Biochemist: The target is the bacterial protein YjbR: MRVEQLRAYALSLPAATEEPHFQYSSFRVKGRIFATVTPDQKFAHIFVDDEQRDRAVALHPEVVEPLRWGRKVVGVRVALAKARVGFVQELVRSAWARKAPKSLSGSNRPAG

The starting minibinder is: SNYSDYFYMEILEEYVKKYRGLSREEFIEIAKRHAIEYFGLDPDEALEVAEEFYEDYLELEAEMDQ

Modelled complex:
């Protein structure tokens, strides 16, 4: 998957915005970050829940690894060059739904 | 995994570049806000995360001193 494909999909989600966060590009909904792209554009950090992380890592262990923050596991790190578009889109949508207000995530509609 | 801490270490290094010289209280407030933004933690969990991050920041800052 290319970074521009990830960016286009992330920004299609309701109320999603992009802004810099240190040297990362961050994708946010109501101020909460659901995904970032690393400065070298090779990886995405996608803040999915534990169930989705475990499933993704089990299915694609050479593409996806757990993303840690100290002792907490907070999502997944995805190698974009190796990842299929649909797989990444599902992770991004799930992370967005987890961070979005219920009024937005309950609809799961394209931006509009 | 030895490489699973990439996000943590990258942000820690950015804090040394951007927030050197802040008081502990000022640092904790910023780190708490970021933890909430990243992880959706409640305030008590975000405080715990920020305090651990501050300890590692102090170690990294000391290693980078001249």
């Amino acid at each position: 998957m290319r970074v521009e494909q990830l960016r286009a999909y992330a920004l299609s989600l309701p109320a999603a915005t992009e802004e810099p966060h240190f040297q990362y590009s961050s994708f946010r909904v109501k101020g909460r970050i659901f995904a970032t792209v690393t400065p070298d554009q090779k990886f995405a950090h996608i803040f999915v829940d534990d169930e989705q992380r475990d499933r993704a890592v089990a299915l694609h262990p050479e593409v996806v690894e757990p993303l840690r923050w100290g002792r907490k596991v907070v999502g997944v790190r995805v190698a974009l060059a190796k990842a299929r578009v649909g797989f990444v889109q599902e992770l991004v949508r799930s992370a967005w739904a987890r961070k979005a207000p219920k009024s937005l995530s309950g609809s799961n509609r394209p931006a509009g | 995994s030895n490489y699973s801490d990439y996000f943590y270490m990258e942000i820690l290094e950015e804090y040394v570049k951007k927030y050197r010289g802040l008081s502990r209280e000022e640092f904790i407030e910023i780190a708490k806000r970021h933890a909430i933004e990243y992880f959706g933690l409640d305030p008590d969990e975000a405080l715990e995360v920020a305090e651990e991050f501050y300890e590692d920041y102090l170690e990294l800052e000391a290693e980078m001193d001249q």

Every structure and binding outcome here is a prediction from modelling, not a measurement.

What happens with binder Glu37 to Tyr and Leu41 to Tyr?

Structural biologist: The variant ranks far lower than the start. Glu37 forms a salt bridge with target Arg28, which tyrosine cannot replace, while Leu41 only grazes the target. The variant cannot be placed reliably, so blaming the lost charge is an inference.

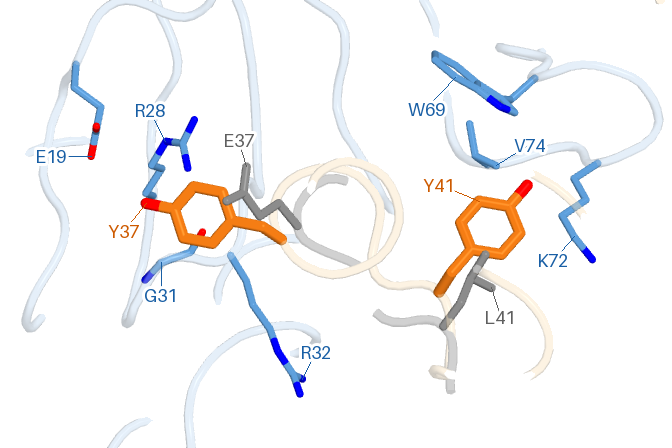
Glu37 to Tyr and Leu41 to Tyr are overlaid on the starting pose near target Arg28 and Lys72, with old side chains gray, new ones orange and target residues blue. Here and below, any dashes link polar atoms that lie close in one sampled model; a bond that most other predictions lack is treated as absent in the text.

Biochemist: What about Tyr6 to Trp with Phe7 to Ile?

Structural biologist: Predicted binding is reduced. Tyr6 rests against target Arg77, and Phe7 nestles among target Tyr24, His45, Phe47, Leu67 and Trp69. Isoleucine may fill that largely aromatic pocket poorly, though the new contacts are uncertain.

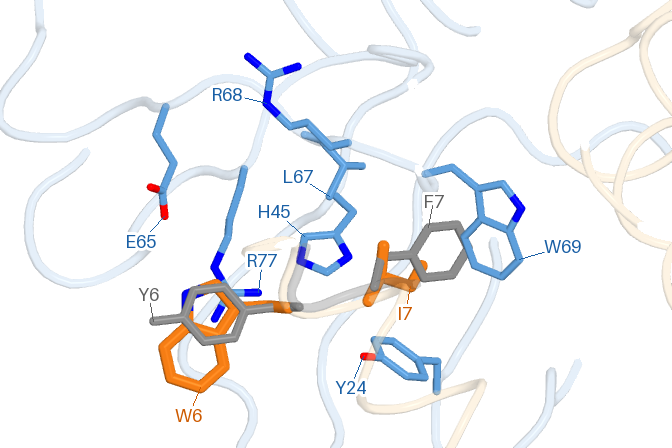
Phe7 to Ile and Tyr6 to Trp, near target Tyr24, Trp69 and Arg77.

Biochemist: And Phe7 to Ser with Phe53 to Ser?

Structural biologist: This is expected to be a much weaker binder. Both rings, from the first and third helices, originally touch target Trp69. No dependable pose emerges, but small, polar serines presumably give up that hydrophobic cover.

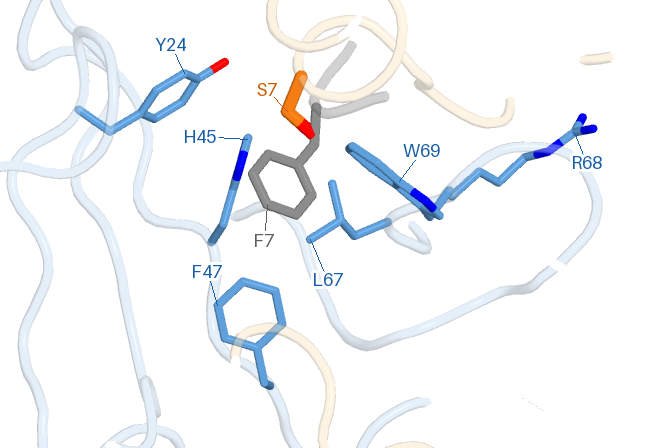
Phe7 to Ser, among target Tyr24, Phe47 and Trp69.

Biochemist: How do Tyr8 to Val, His34 to Ala and Phe39 to Met fare?

Structural biologist: They rank far lower. Tyr8 and Phe39 contact target Trp69, and His34 meets target His21 and Phe22. Removing these rings together probably costs packing, although the resulting geometry is unclear.

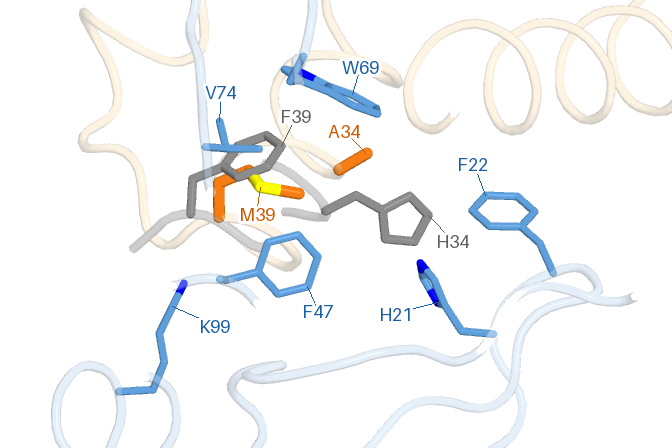
Phe39 to Met and His34 to Ala, near target His21, Phe47 and Trp69.

Biochemist: What of Tyr8 to Met, Glu10 to Arg and Ile11 to Val?

Structural biologist: The combination is predicted to be very damaging. Glu10 hydrogen-bonds to target Tyr24, and Ile11 lies against target Phe22, Tyr24 and Trp69. Reversed charge, a shorter side chain or losing Tyr8's ring could each matter, but there is no trustworthy pose.

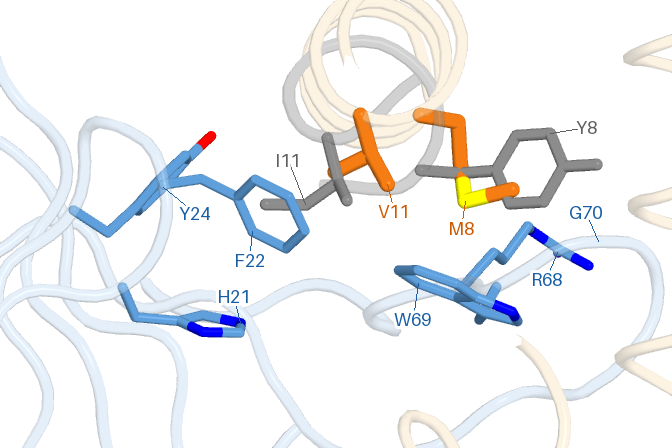
Ile11 to Val and Tyr8 to Met, near target Phe22, Tyr24 and Trp69.

Biochemist: And Tyr6 to Pro with Tyr38 to Phe?

Structural biologist: Predicted binding is essentially unchanged, so the start remains the best design so far. Proline still touches target Arg77. Phe38 loses the hydrogen bond to target His21 and trades target Trp69 for Phe22 and Phe47, suggesting the hydroxyl is dispensable.

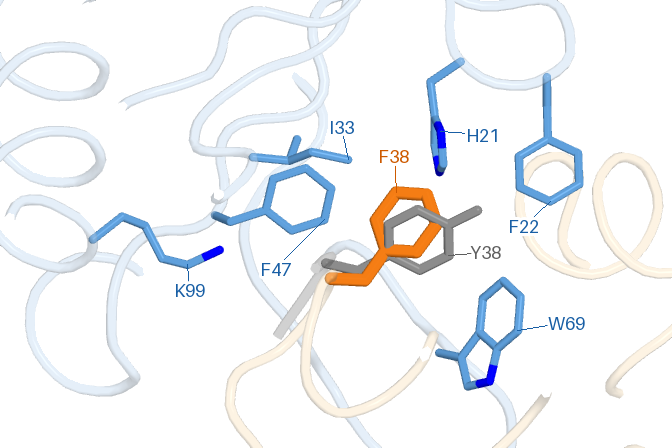
Tyr38 to Phe, beside target His21, Phe22 and Ile33.

Biochemist: What do Tyr3 to Trp, Tyr8 to Leu and Glu52 to Ser do?

Structural biologist: They sharply reduce predicted binding. Tyr3 hardly reaches the target, but Glu52 forms a salt bridge with target Arg71. Losing that charge or Tyr8's ring may be responsible; the new arrangement is unresolved.

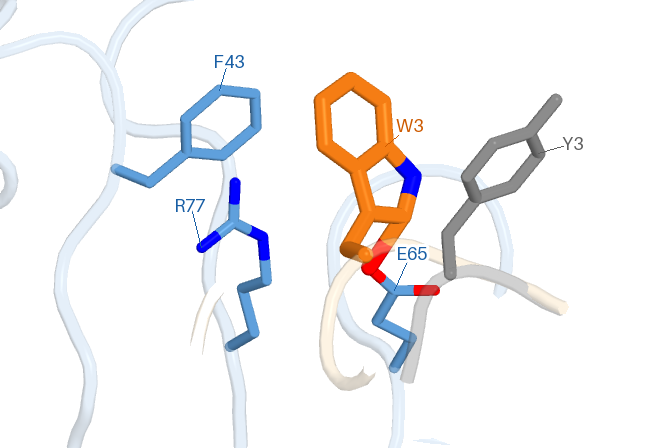
Tyr3 to Trp, near target Phe43, Glu65 and Arg77.

Biochemist: How about Asp5 to Gln, Tyr6 to Pro and Glu10 to Asp?

Structural biologist: That variant ranks higher and becomes the best design so far. Loop residue Asp5 only skims the target, whereas Gln5 leans on target Arg68 and hydrogen-bonds to the backbone of Gly70. Asp10 keeps the bond to target Tyr24. Glutamine's reach plausibly helps offset hydrogen bonds lost at binder Glu37 and Tyr38, though its effect is not isolated.

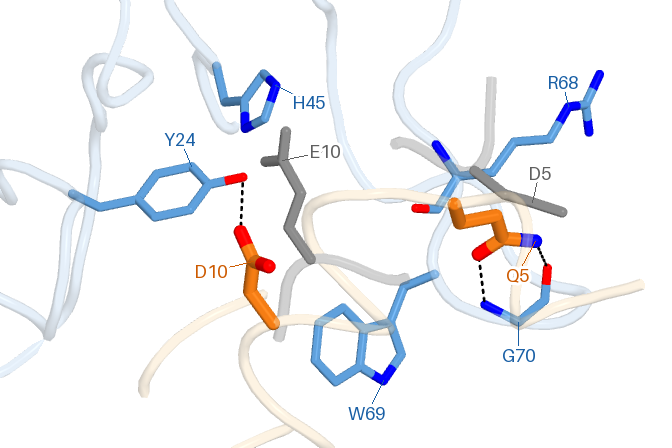
Glu10 to Asp and Asp5 to Gln, near target Tyr24, Arg68 and Gly70.

Biochemist: From there, what about Phe39 to Leu and Glu45 to Asp?

Structural biologist: Predicted binding is improved, and both carry forward. Leu39 retains contact with target Phe47, Trp69 and Val74, so a ring seems unnecessary there. Asp45 forms a salt bridge with target Lys72, which Glu45 only brushes, and binder His34 gains a hydrogen bond to target His21.

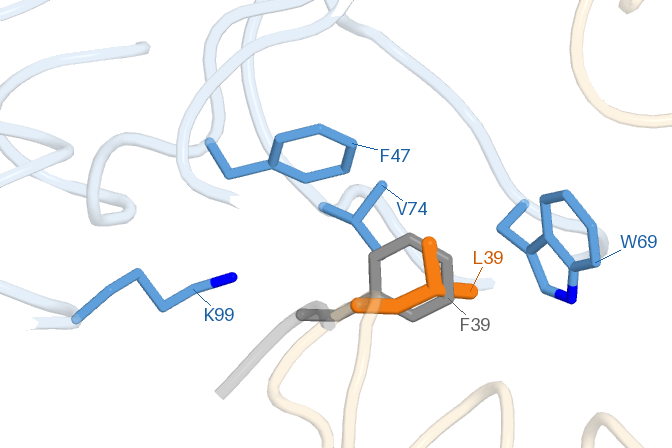
Phe39 to Leu, among target Phe47, Trp69 and Val74.

Biochemist: And Asn2 to Glu, Tyr38 to Asp and Leu41 to Phe?

Structural biologist: Together they are predicted to be advantageous, and all are kept. Asp38 exchanges tyrosine's packing against target Ile33 for a backbone hydrogen bond, and pairs with positively charged target Arg28. The larger Phe41 adds target Trp69 to leucine's contacts with Lys72 and Val74. Glu2 makes no lasting contact.

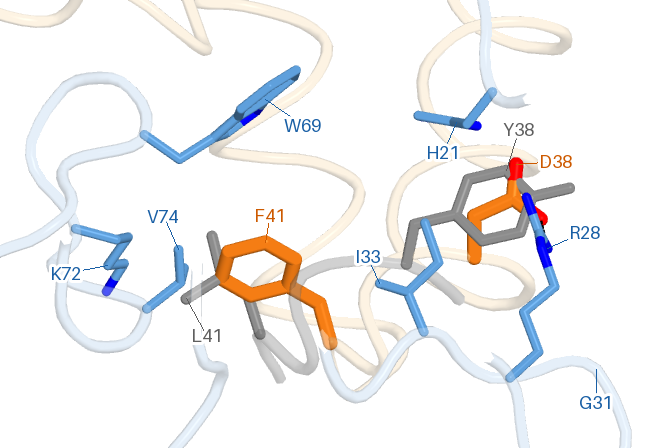
Tyr38 to Asp and Leu41 to Phe, near target Arg28, Ile33 and Trp69.

Biochemist: What follows from His34 to Gln and Tyr57 to Phe?

Structural biologist: This is expected to be a stronger binder and becomes the best design so far. Like histidine, Gln34 hydrogen-bonds to target His21 and touches Trp69, while binder position 57 stays off the interface. The contacts don't explain the gain.

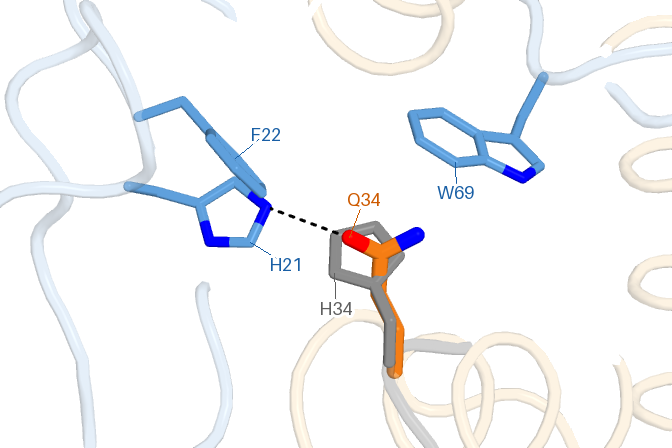
His34 to Gln, beside target His21, Phe22 and Trp69.

Biochemist: What about Phe7 to Pro with Asp38 to Tyr?

Structural biologist: It ranks far below the best design so far. Within the target's pocket, Pro7 reaches only Tyr24 and His45, and Tyr38 loses the salt bridge to target Arg28. Either loss could contribute, and proline may also distort the first helix.

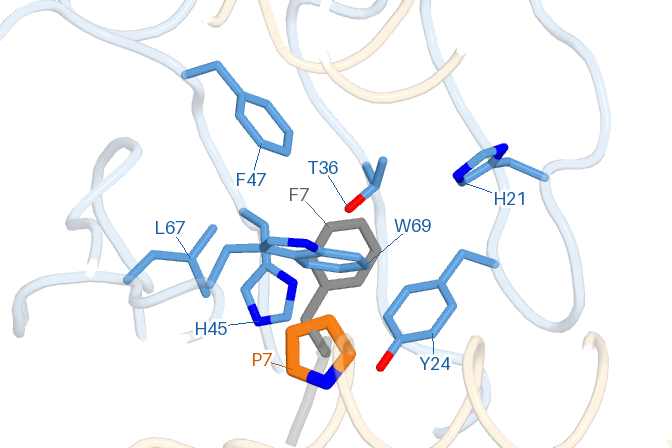
Phe7 to Pro, among target Tyr24, His45, Phe47 and Trp69.

Biochemist: And Gln5 to Met, Asp10 to Lys and Glu14 to Gln?

Structural biologist: Predicted binding is greatly reduced. Met5 lets go of target Arg68 and Gly70, and Lys10 bonds to target Gln23 instead of Tyr24. Gln14 still meets target Phe22, but binder Gln34 loses its contacts, suggesting the disturbance spreads to the second helix.

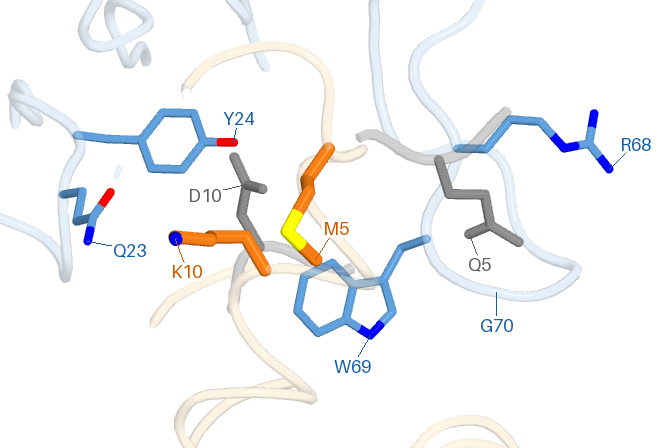
Asp10 to Lys and Gln5 to Met, near target Gln23, Tyr24 and Gly70.

Biochemist: How do Tyr3 to Ile, Gln5 to Asn and Glu14 to Asp compare?

Structural biologist: They rank much lower. Ile3 makes no stable contact, and Asp14 stays against target Phe22. Asn5 touches target Arg68 but loses the Gly70 hydrogen bond, perhaps because it is too short. Binder Gln34 again disengages.

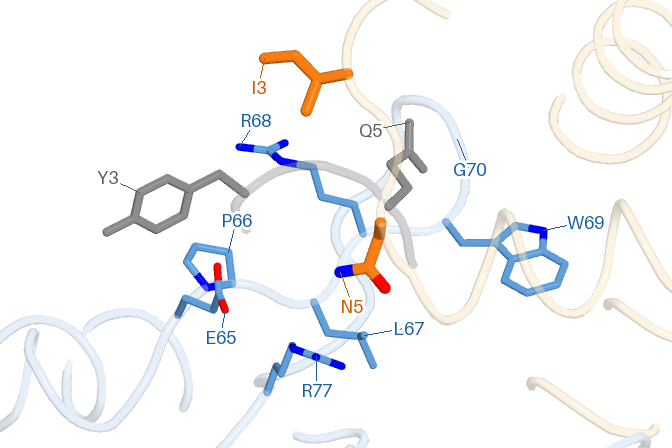
Gln5 to Asn and Tyr3 to Ile, near target Glu65, Arg68 and Gly70.

Biochemist: What about Tyr8 to Phe with Gln34 to Trp?

Structural biologist: The pair is predicted to be highly damaging. Both still touch target Trp69, but Phe8 loses target Gly70 and Trp34 loses the hydrogen bond to target His21. Binder Gln5 shifts its bond to target Arg68's backbone. Aromatic bulk alone seems insufficient.

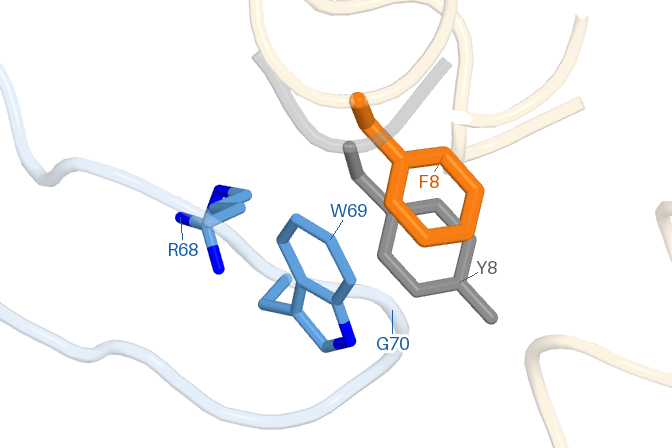
Tyr8 to Phe, beside target Arg68, Trp69 and Gly70.

Biochemist: And Tyr8 to Thr, Glu14 to Val and Asp45 to Glu?

Structural biologist: This is expected to be a far weaker binder. Thr8 hydrogen-bonds to target Gly70's backbone but abandons Trp69, while binder Gln5 loses its own bond there. Val14 still touches target Phe22, and Glu45 gives up the salt bridge with target Lys72. The new bond apparently cannot repay these losses.

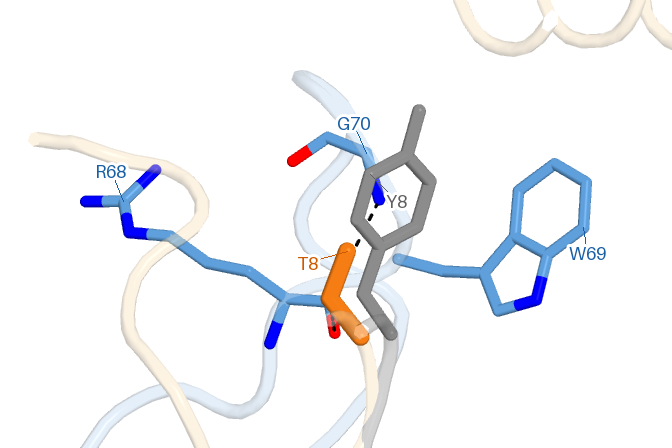
Tyr8 to Thr, beside target Arg68, Trp69 and Gly70.

Biochemist: Which design is best overall?

Structural biologist: The one that adds His34 to Gln and Tyr57 to Phe, keeping Glu2, Gln5, Pro6, Asp10, Asp38, Leu39, Phe41 and Asp45. It ranks far higher than the start, with a confidently predicted interface: SEYSQPFYMDILEEYVKKYRGLSREEFIEIAKRQAIEDLGFDPDDALEVAEEFYEDFLELEAEMDQ

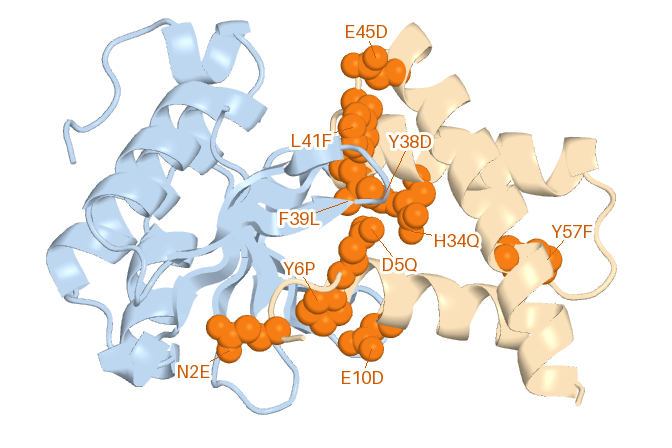
The final complex has the target pale blue, the binder pale orange and side chains that differ from the start as orange spheres.

Biochemist: So what does this target want from a binder?

Structural biologist: The predictions favor hydrophobic cover around target Trp69, supplied by binder Phe7, Tyr8, Ile11, Leu39, Phe41 and Phe53. Phe7 also fills the neighboring pocket, while leucine suffices at position 39.

Around that core, they favor polar side chains of suitable reach: binder Gln5 for the backbone of target Gly70, Asp10 for target Tyr24 and Gln34 for target His21. Acidic binder residues meet the target's basic ones, Asp38 pairing with Arg28, Asp45 and Glu48 with Lys72, and Glu52 with Arg71.

They disfavor replacing binder Phe7, Tyr8 or Gln5, putting positive charge at position 10, and removing those salt bridges. Because every variant combines mutations, each single-position preference remains an inference.